# Nanobody variants against an SseB N-terminal domain-containing protein

The target was the SseB protein N-terminal domain-containing protein of Actinopolyspora alba.

Target sequence: MMYLPCETHVARAEDAVVQLRELDDGRLVLPVYSALDRLHSCCGRRQPWLVMPATQLGKLRRIAYFDLVVLDMDIPEEQRVQEVNR

Starting nanobody, numbered sequentially along the chain: QVQLQESGGGLVQAGDSLRLSCTTSGSTSSIYSVGWFRQAPGEEREFGASIRWSGKTNYADSVKGRFTISRDNAKNTVYLQMNSLKAEDTAVYYCAAGERKYVIYIGSGYYWGQGTQVTVSS

The predicted pose of the binder on its target:
């Protein structure tokens, strides 16, 4: 099972808007997390997420473009979801 | 509000070329990206190509090297040049506009056109 950062909390996975990140060289990364505790430590506890089986990540390539998948990417504190504004 | 209208679909032979157009209107300054998706009968809609406001383009592996996406900002139009068409390219082609940077919409969130049929006979 993999945890994927999302834009907002949703009741159903099909309504989710999953976050990508752009590297300095312009490549698009899909950040995924091996456990919820990892997502919290890397993205902060306020980061919305969804869970999917790792075998389902290939299906995302049918509906979106991204260059690579990065496991457990650390998100700088200034880029994290802030408690006050949501 | 963004509206999109596709045109240029039709019936062609395998190996032929076809150019699709997607004209955007409404709040077009809010658009981050425009993409082409396609849906064959009985299949899920799938990503084909996209172009971002910066001009950067991306392609699905199944069309890379054969399809080219481009944009004419003066006409608010995005084109999909489809070369070396194959029977498996038969689908309804939709253009879609996204306002959010760096996201995947799992189900909904794009503004969609009504679609244009492309049929490739062998």

All structures and binding effects described here were computed, and none was measured.

## CDR3 and the neighbouring CDR2 patch

Round 1 changed Ile104 to Phe, Tyr105 to Trp and Gly107 to Lys in the nanobody's CDR3. Ile104 had packed against target Leu20, Ile63, Ala64 and Phe66, and Tyr105 against target Val17. The backbones of Ile104 and Gly107 had hydrogen-bonded to those of target Val18 and Glu14, respectively. The substitutions were predicted to reduce affinity sharply, and no reliable complex emerged. The larger side chains may have crowded a closely fitted loop, although their effects could not be separated.

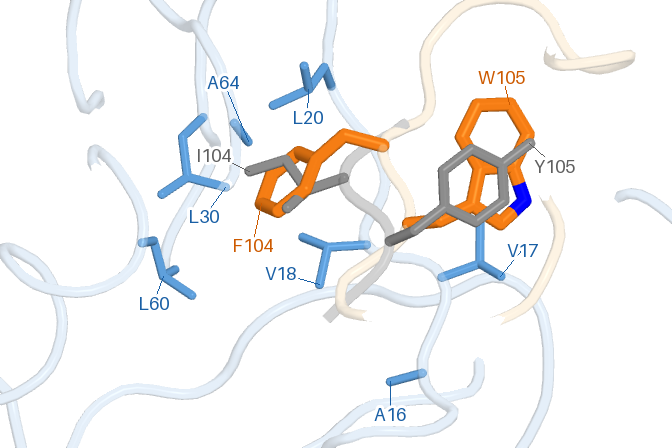
Ile104 to Phe and Tyr105 to Trp near target Val17, Val18, Leu20 and Ala64, with old side chains in gray, new ones in orange and target residues in blue. These views use one predicted model apiece and draw its polar contacts as dashes; only those that persist from model to model count as bonds in the text.

Round 2 swapped Asn58 to Phe in CDR2, where the asparagine had rested against target Tyr65. Modelled binding held roughly steady, and the starting design remained the incumbent. The ring reached target Leu28 as well as Tyr65, while binder Arg100 gained packing on target Glu7 and binder Ser108 a hydrogen bond to target Asp15. These additions evidently counted for little.

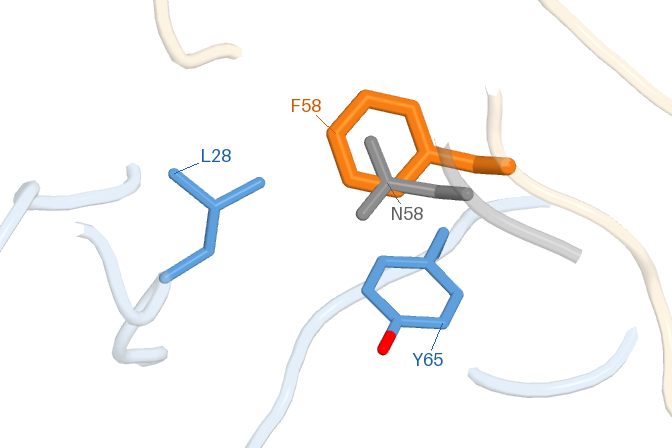
Asn58 to Phe beside target Leu28 and Tyr65.

Round 3 combined Trp53 to Arg, Lys56 to Arg and Asn58 to Phe, all in CDR2. Trp53 had made no lasting contact, Lys56 had hydrogen-bonded to the backbone of target Gly26, and Asn58 had touched target Tyr65. The mutant showed greatly enhanced predicted binding and became the incumbent, carrying all three swaps forward.

Arg56 kept the Gly26 bond and added a salt bridge to target Glu22. Phe58 again covered target Leu28 and Tyr65, binder Arg52 gained packing on Leu28, and Arg53 made no stable contact. Arginine's broad guanidinium group can serve several acceptors at once, which made Arg56 a plausible contributor, but neither new arginine was tested alone.

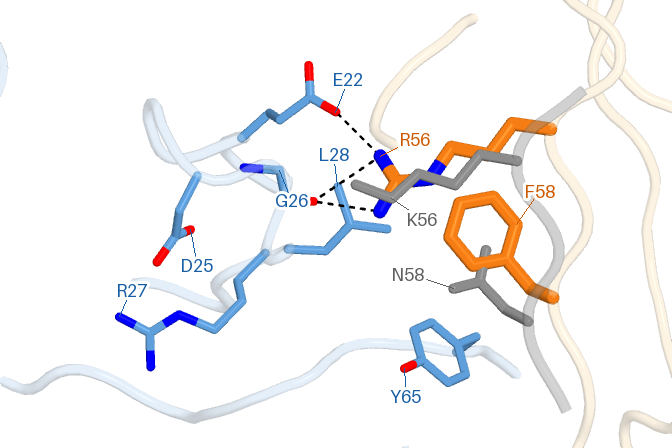
Lys56 to Arg and Asn58 to Phe with target Glu22, Gly26, Leu28 and Tyr65.

Round 4 changed Phe58 to Glu, removing the ring that lay on target Leu28 and Tyr65. As a result, predicted affinity fell, and Phe58 stayed. Glu58 touched only Tyr65, and binder Arg100 lost its packing on target Glu7. Asparagine had also missed Leu28 at no evident cost, so the likelier problem was a negative charge on a largely nonpolar patch.

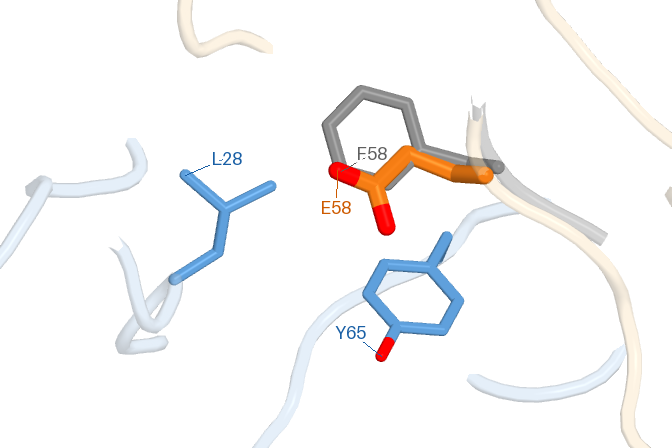
Phe58 to Glu beside target Leu28 and Tyr65.

## The CDR3 backbone pairing and its flanks

Round 5 introduced Phe58 to Leu, Tyr102 to Met and Val103 to Lys. Phe58 had covered target Leu28 and Tyr65, and Val103 had packed on target Glu7 and Val17. Tyr102 had paired its backbone with target Leu20, lain against Leu20, Glu22 and Leu28, and hydrogen-bonded to Glu22. These substitutions greatly reduced predicted affinity, leaving no dependable pose. Losing the tyrosine's ring and hydroxyl, or putting a charge in place of a packed valine, could each have contributed.

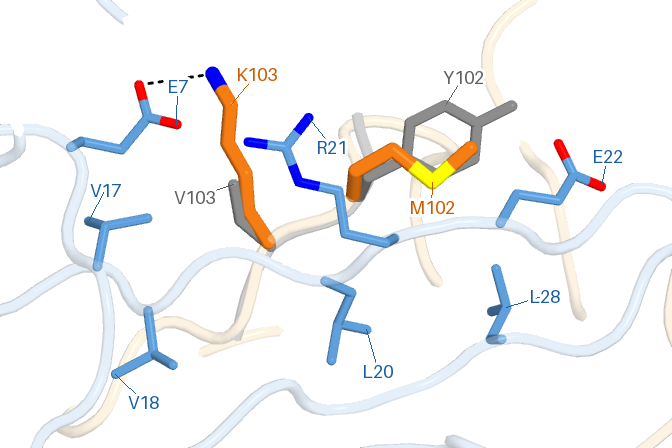
Tyr102 to Met and Val103 to Lys near target Glu7, Val17, Leu20, Glu22 and Leu28.

Round 6 made the swaps Arg56 to Asp, Tyr59 to Ile and Ile106 to Val. Arg56 had engaged target Glu22 and Gly26, and Tyr59 had only grazed target Tyr65. Ile106 had packed on target Ala16 and Val18, with a backbone hydrogen bond to Ala16. Computed binding deteriorated badly against the incumbent, and the mutant could not be placed with confidence. Repulsion between Asp56 and target Glu22 was a reasonable suspect, though the other swaps may have shared the blame.

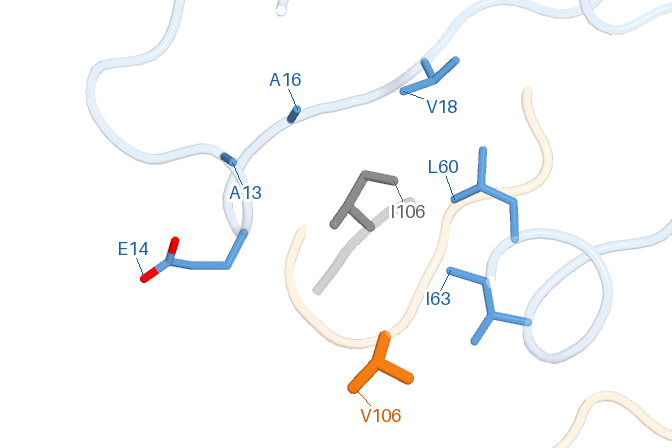
Ile106 to Val near target Ala16, Val18 and Ile63, with the variant laid onto the earlier design's pose.

Round 7 swapped Tyr105 to Phe, removing only the hydroxyl from a residue that packed on target Val17. The mutant's predicted binding was severely diminished, with no trustworthy complex. The contacts did not explain this, since the hydroxyl had no identified partner on the target.

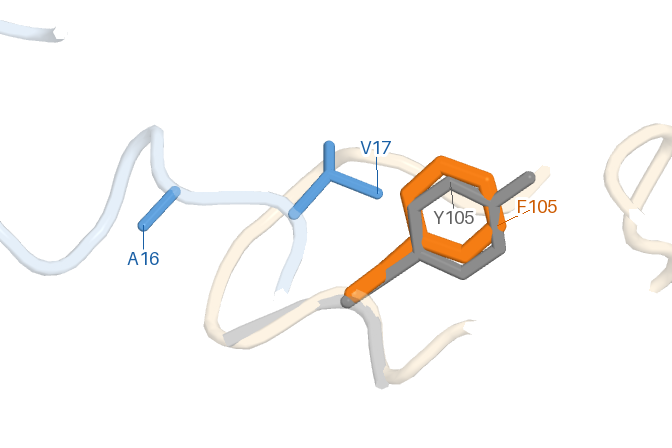
Tyr105 to Phe beside target Ala16 and Val17.

Round 8 combined Phe58 to Leu, Ile104 to Lys and Gly107 to Val. Phe58 had lain on target Leu28 and Tyr65, Ile104 had filled the site around target Leu20, Ile63, Ala64 and Phe66, and Gly107 had bonded to the backbone of target Glu14. With these swaps, much of the predicted affinity was lost and the pose became uncertain. Burying a lysine among nonpolar residues would be costly, and a branched valine might strain the loop, but neither was isolated.

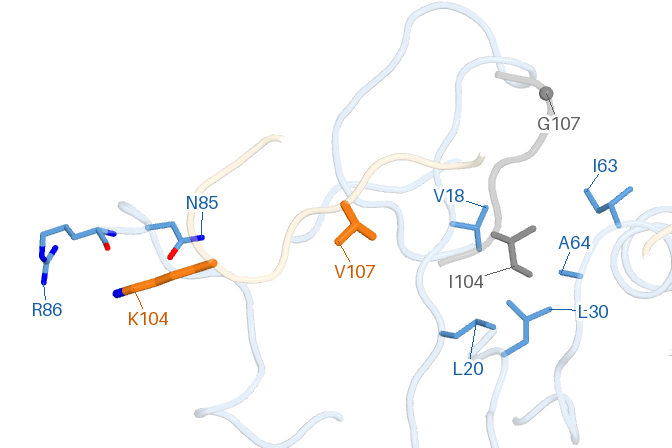
Ile104 to Lys and Gly107 to Val with target Val18, Leu20, Ile63 and Ala64, the variant laid onto the earlier design's pose.

Round 9 changed Tyr105 to Asn, placing a small amide where the ring had met target Val17. The substitution was predicted to cut affinity steeply, and no credible pose remained. Lost packing could not be the whole explanation for this position, because phenylalanine had kept the ring and also fared very poorly.

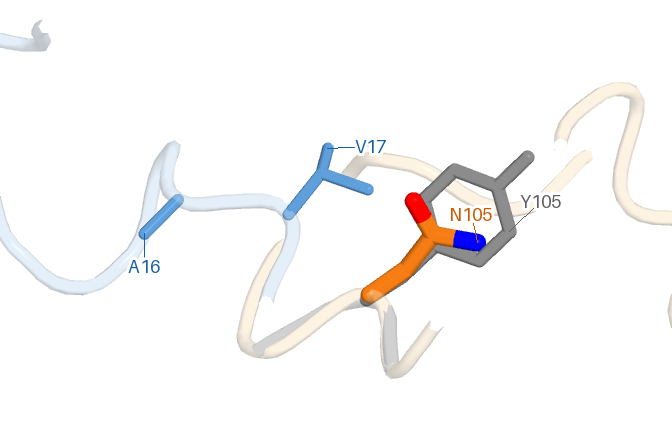
Tyr105 to Asn beside target Ala16 and Val17.

Round 10 swapped Gly107 to Tyr, at the residue hydrogen-bonded to the backbone of target Glu14. Modelled binding deteriorated relative to the incumbent, which was retained. The backbone bond survived, the new ring packed on Glu14, and binder Ser108 gained packing on target Asp15. The extra contacts did not account for a decline; perhaps the loop needed a backbone shape that glycine adopts more easily.

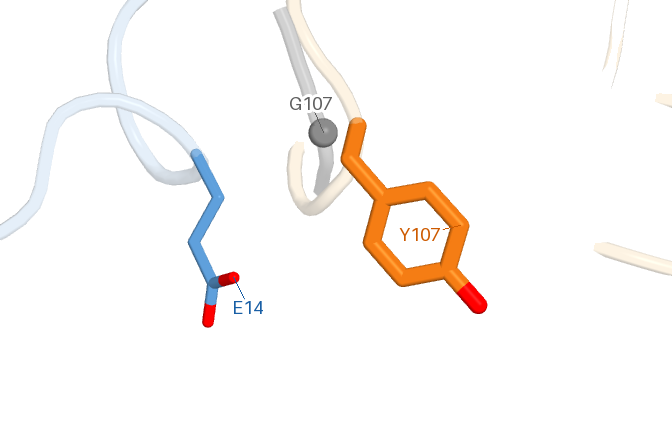
Gly107 to Tyr beside target Glu14.

Round 11 changed Arg56 to Tyr, replacing the residue that bridged to target Glu22 and bonded to the backbone of Gly26. Predicted binding was greatly diminished in this mutant, which had no reliable placement. The result suggested that the position needed a long, flexible, positive side chain, as both lysine and arginine had provided.

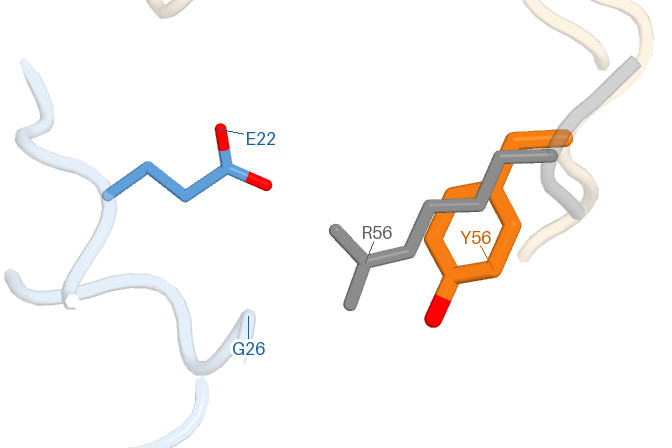
Arg56 to Tyr beside target Glu22 and Gly26.

Round 12 introduced Arg52 to Gly, Ile104 to Pro and Tyr105 to Lys. Arg52 had packed on target Leu28 and Tyr105 on target Val17, while Ile104 had filled its nonpolar site and paired with the backbone of target Val18. As a result of the swaps, predicted affinity dropped heavily, and no convincing complex formed. Proline lacks an amide hydrogen and could have broken the backbone pairing, although replacing Tyr105 alone had already proved similarly damaging.

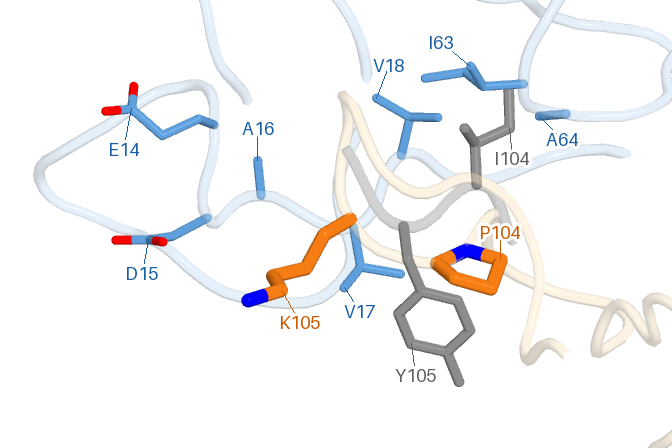
Ile104 to Pro and Tyr105 to Lys near target Val17, Val18, Ile63 and Ala64.

## CDR1 and the contacts around target Glu22 and Val17

Round 13 swapped Ser33 to Asp in CDR1, where the serine had no persistent contact with the target. The substitution enhanced predicted affinity, and this design became the incumbent. Asp33 likewise made no stable contact, and binder Arg100 lost its packing on target Glu7, so the contacts did not explain the gain. The carboxylate may have steadied the binder's own arginine-rich loops.

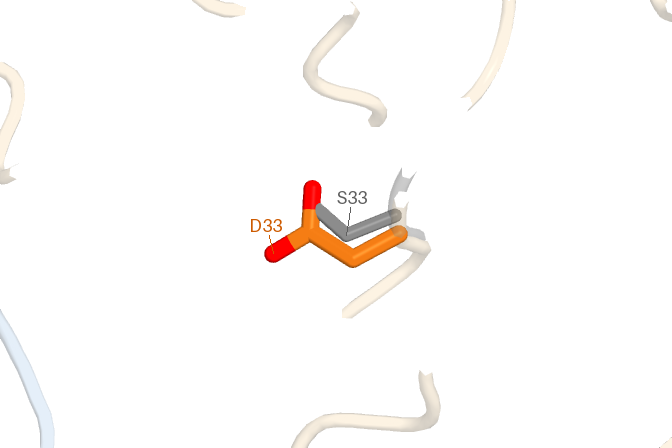
Ser33 to Asp, with no target residue close enough to be drawn.

Round 14 changed Arg52 to Thr in CDR2. The arginine had formed a salt bridge with target Glu22 and packed on Leu28. Computed binding held about level with the incumbent, and the swap was not carried forward. Thr52 made no lasting contact, while binder Ile104 gained packing on target Leu60. Binder Arg56 and Tyr102 still engaged Glu22, which may have made the Arg52 bridge dispensable.

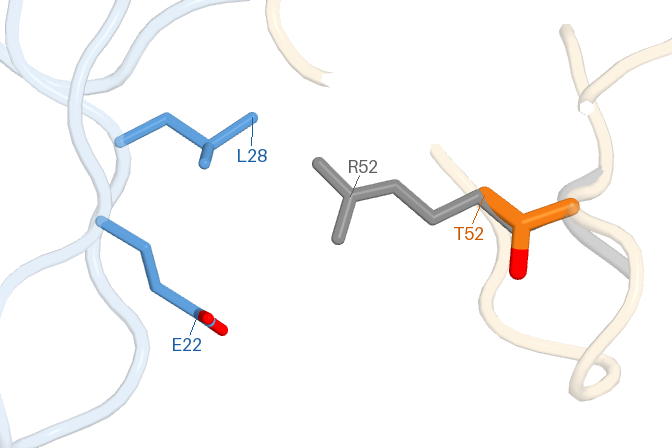
Arg52 to Thr beside target Glu22 and Leu28.

Round 15 swapped Val103 to Ala, shortening a side chain that packed on target Glu7 and Val17. The mutant's predicted binding was greatly diminished. Ala103 only brushed target Val17, Val18 and Leu20; binder Ile104 gained contact with target Leu60, and binder Arg52 lost its bridge to target Glu22. Since that bridge had seemed expendable, the likelier cause was the loss of valine's packing and its preference for an extended backbone.

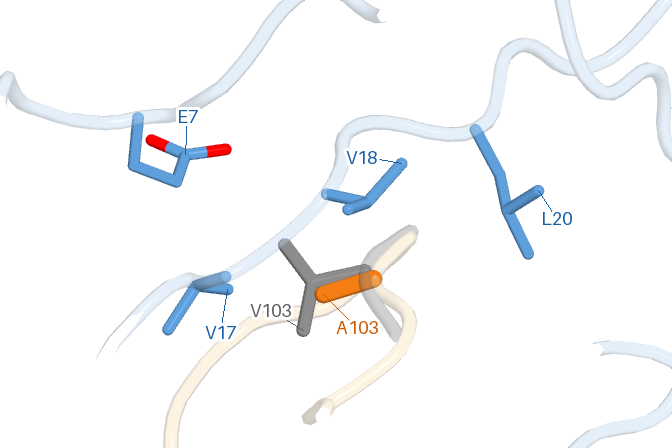
Val103 to Ala with target Glu7, Val17, Val18 and Leu20.

Round 16 combined Tyr59 to Asn, Tyr102 to Phe and Ile106 to Val. Tyr59 had skimmed target Tyr65, Tyr102 had hydrogen-bonded to target Glu22 while packing on it, Leu20 and Leu28, and Ile106 had lain against target Glu14, Ala16 and Val18. With these changes, a large share of the predicted affinity was lost, along with any dependable pose. Phenylalanine could not supply the hydroxyl bond to Glu22 and valine offered less packing, but no single swap could be held responsible.

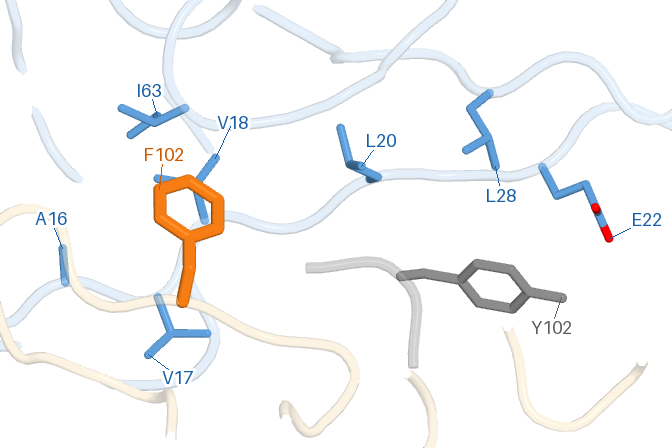
Tyr102 to Phe near target Leu20, Glu22 and Leu28, with the variant laid onto the earlier design's pose.

Round 17 changed Tyr105 to Arg, again at the contact with target Val17. The substitution was predicted to reduce affinity severely and gave no reliable complex. Aromatic, polar and charged replacements had now each fared very poorly, hinting that the ring and hydroxyl together helped to shape CDR3.

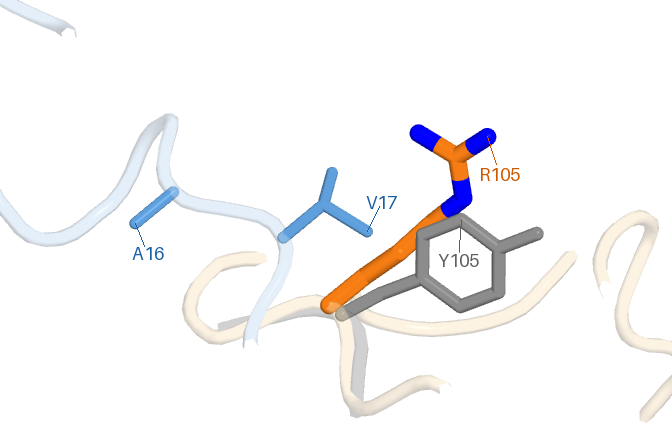
Tyr105 to Arg beside target Ala16 and Val17.

## The interface as a whole

The best design came from round 13 and carried Ser33 to Asp, Trp53 to Arg, Lys56 to Arg and Asn58 to Phe. Its complex was modelled with confidence, and its predicted binding was far better than that of the starting nanobody.

Final nanobody: QVQLQESGGGLVQAGDSLRLSCTTSGSTSSIYDVGWFRQAPGEEREFGASIRRSGRTFYADSVKGRFTISRDNAKNTVYLQMNSLKAEDTAVYYCAAGERKYVIYIGSGYYWGQGTQVTVSS

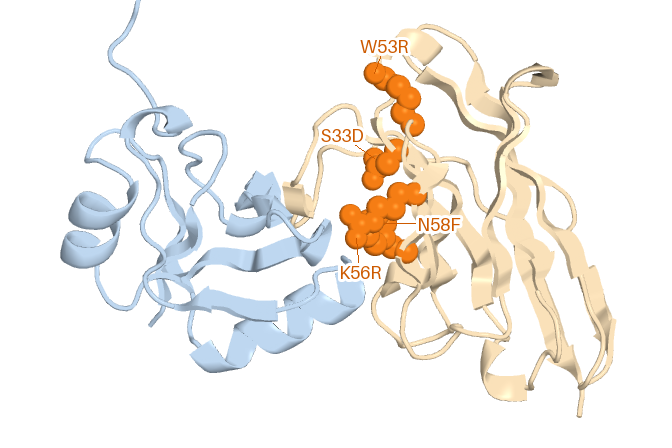
The whole final complex, with the target in pale blue, the binder in pale orange and side chains that differ from the start as orange spheres.

The predictions favored keeping CDR3 intact, with its backbone paired to target Leu20, Val18, Ala16 and Glu14. On the binder, Val103 needed its bulk, position 105 accepted only tyrosine among the residues tried, and glycine outperformed tyrosine at 107. Tyr102 supplied a ring and hydroxyl, and Ile104 and Ile106 supplied branched nonpolar packing, although these three were changed only in combinations. Framework Phe37, Glu46 and Phe47 met target Arg62 to Tyr65, and Arg100 bridged to target Glu7, but none was varied.

Outside CDR3, the predictions favored a long positive side chain at binder position 56, facing target Glu22 and Gly26, and an uncharged residue at 58. Asp33 helped without any stable target contact, whereas Arg52 appeared replaceable. The changes to avoid were removing the positive charge at 56, placing an acid at 58, and altering the size or polarity of the CDR3 residues from 102 to 107.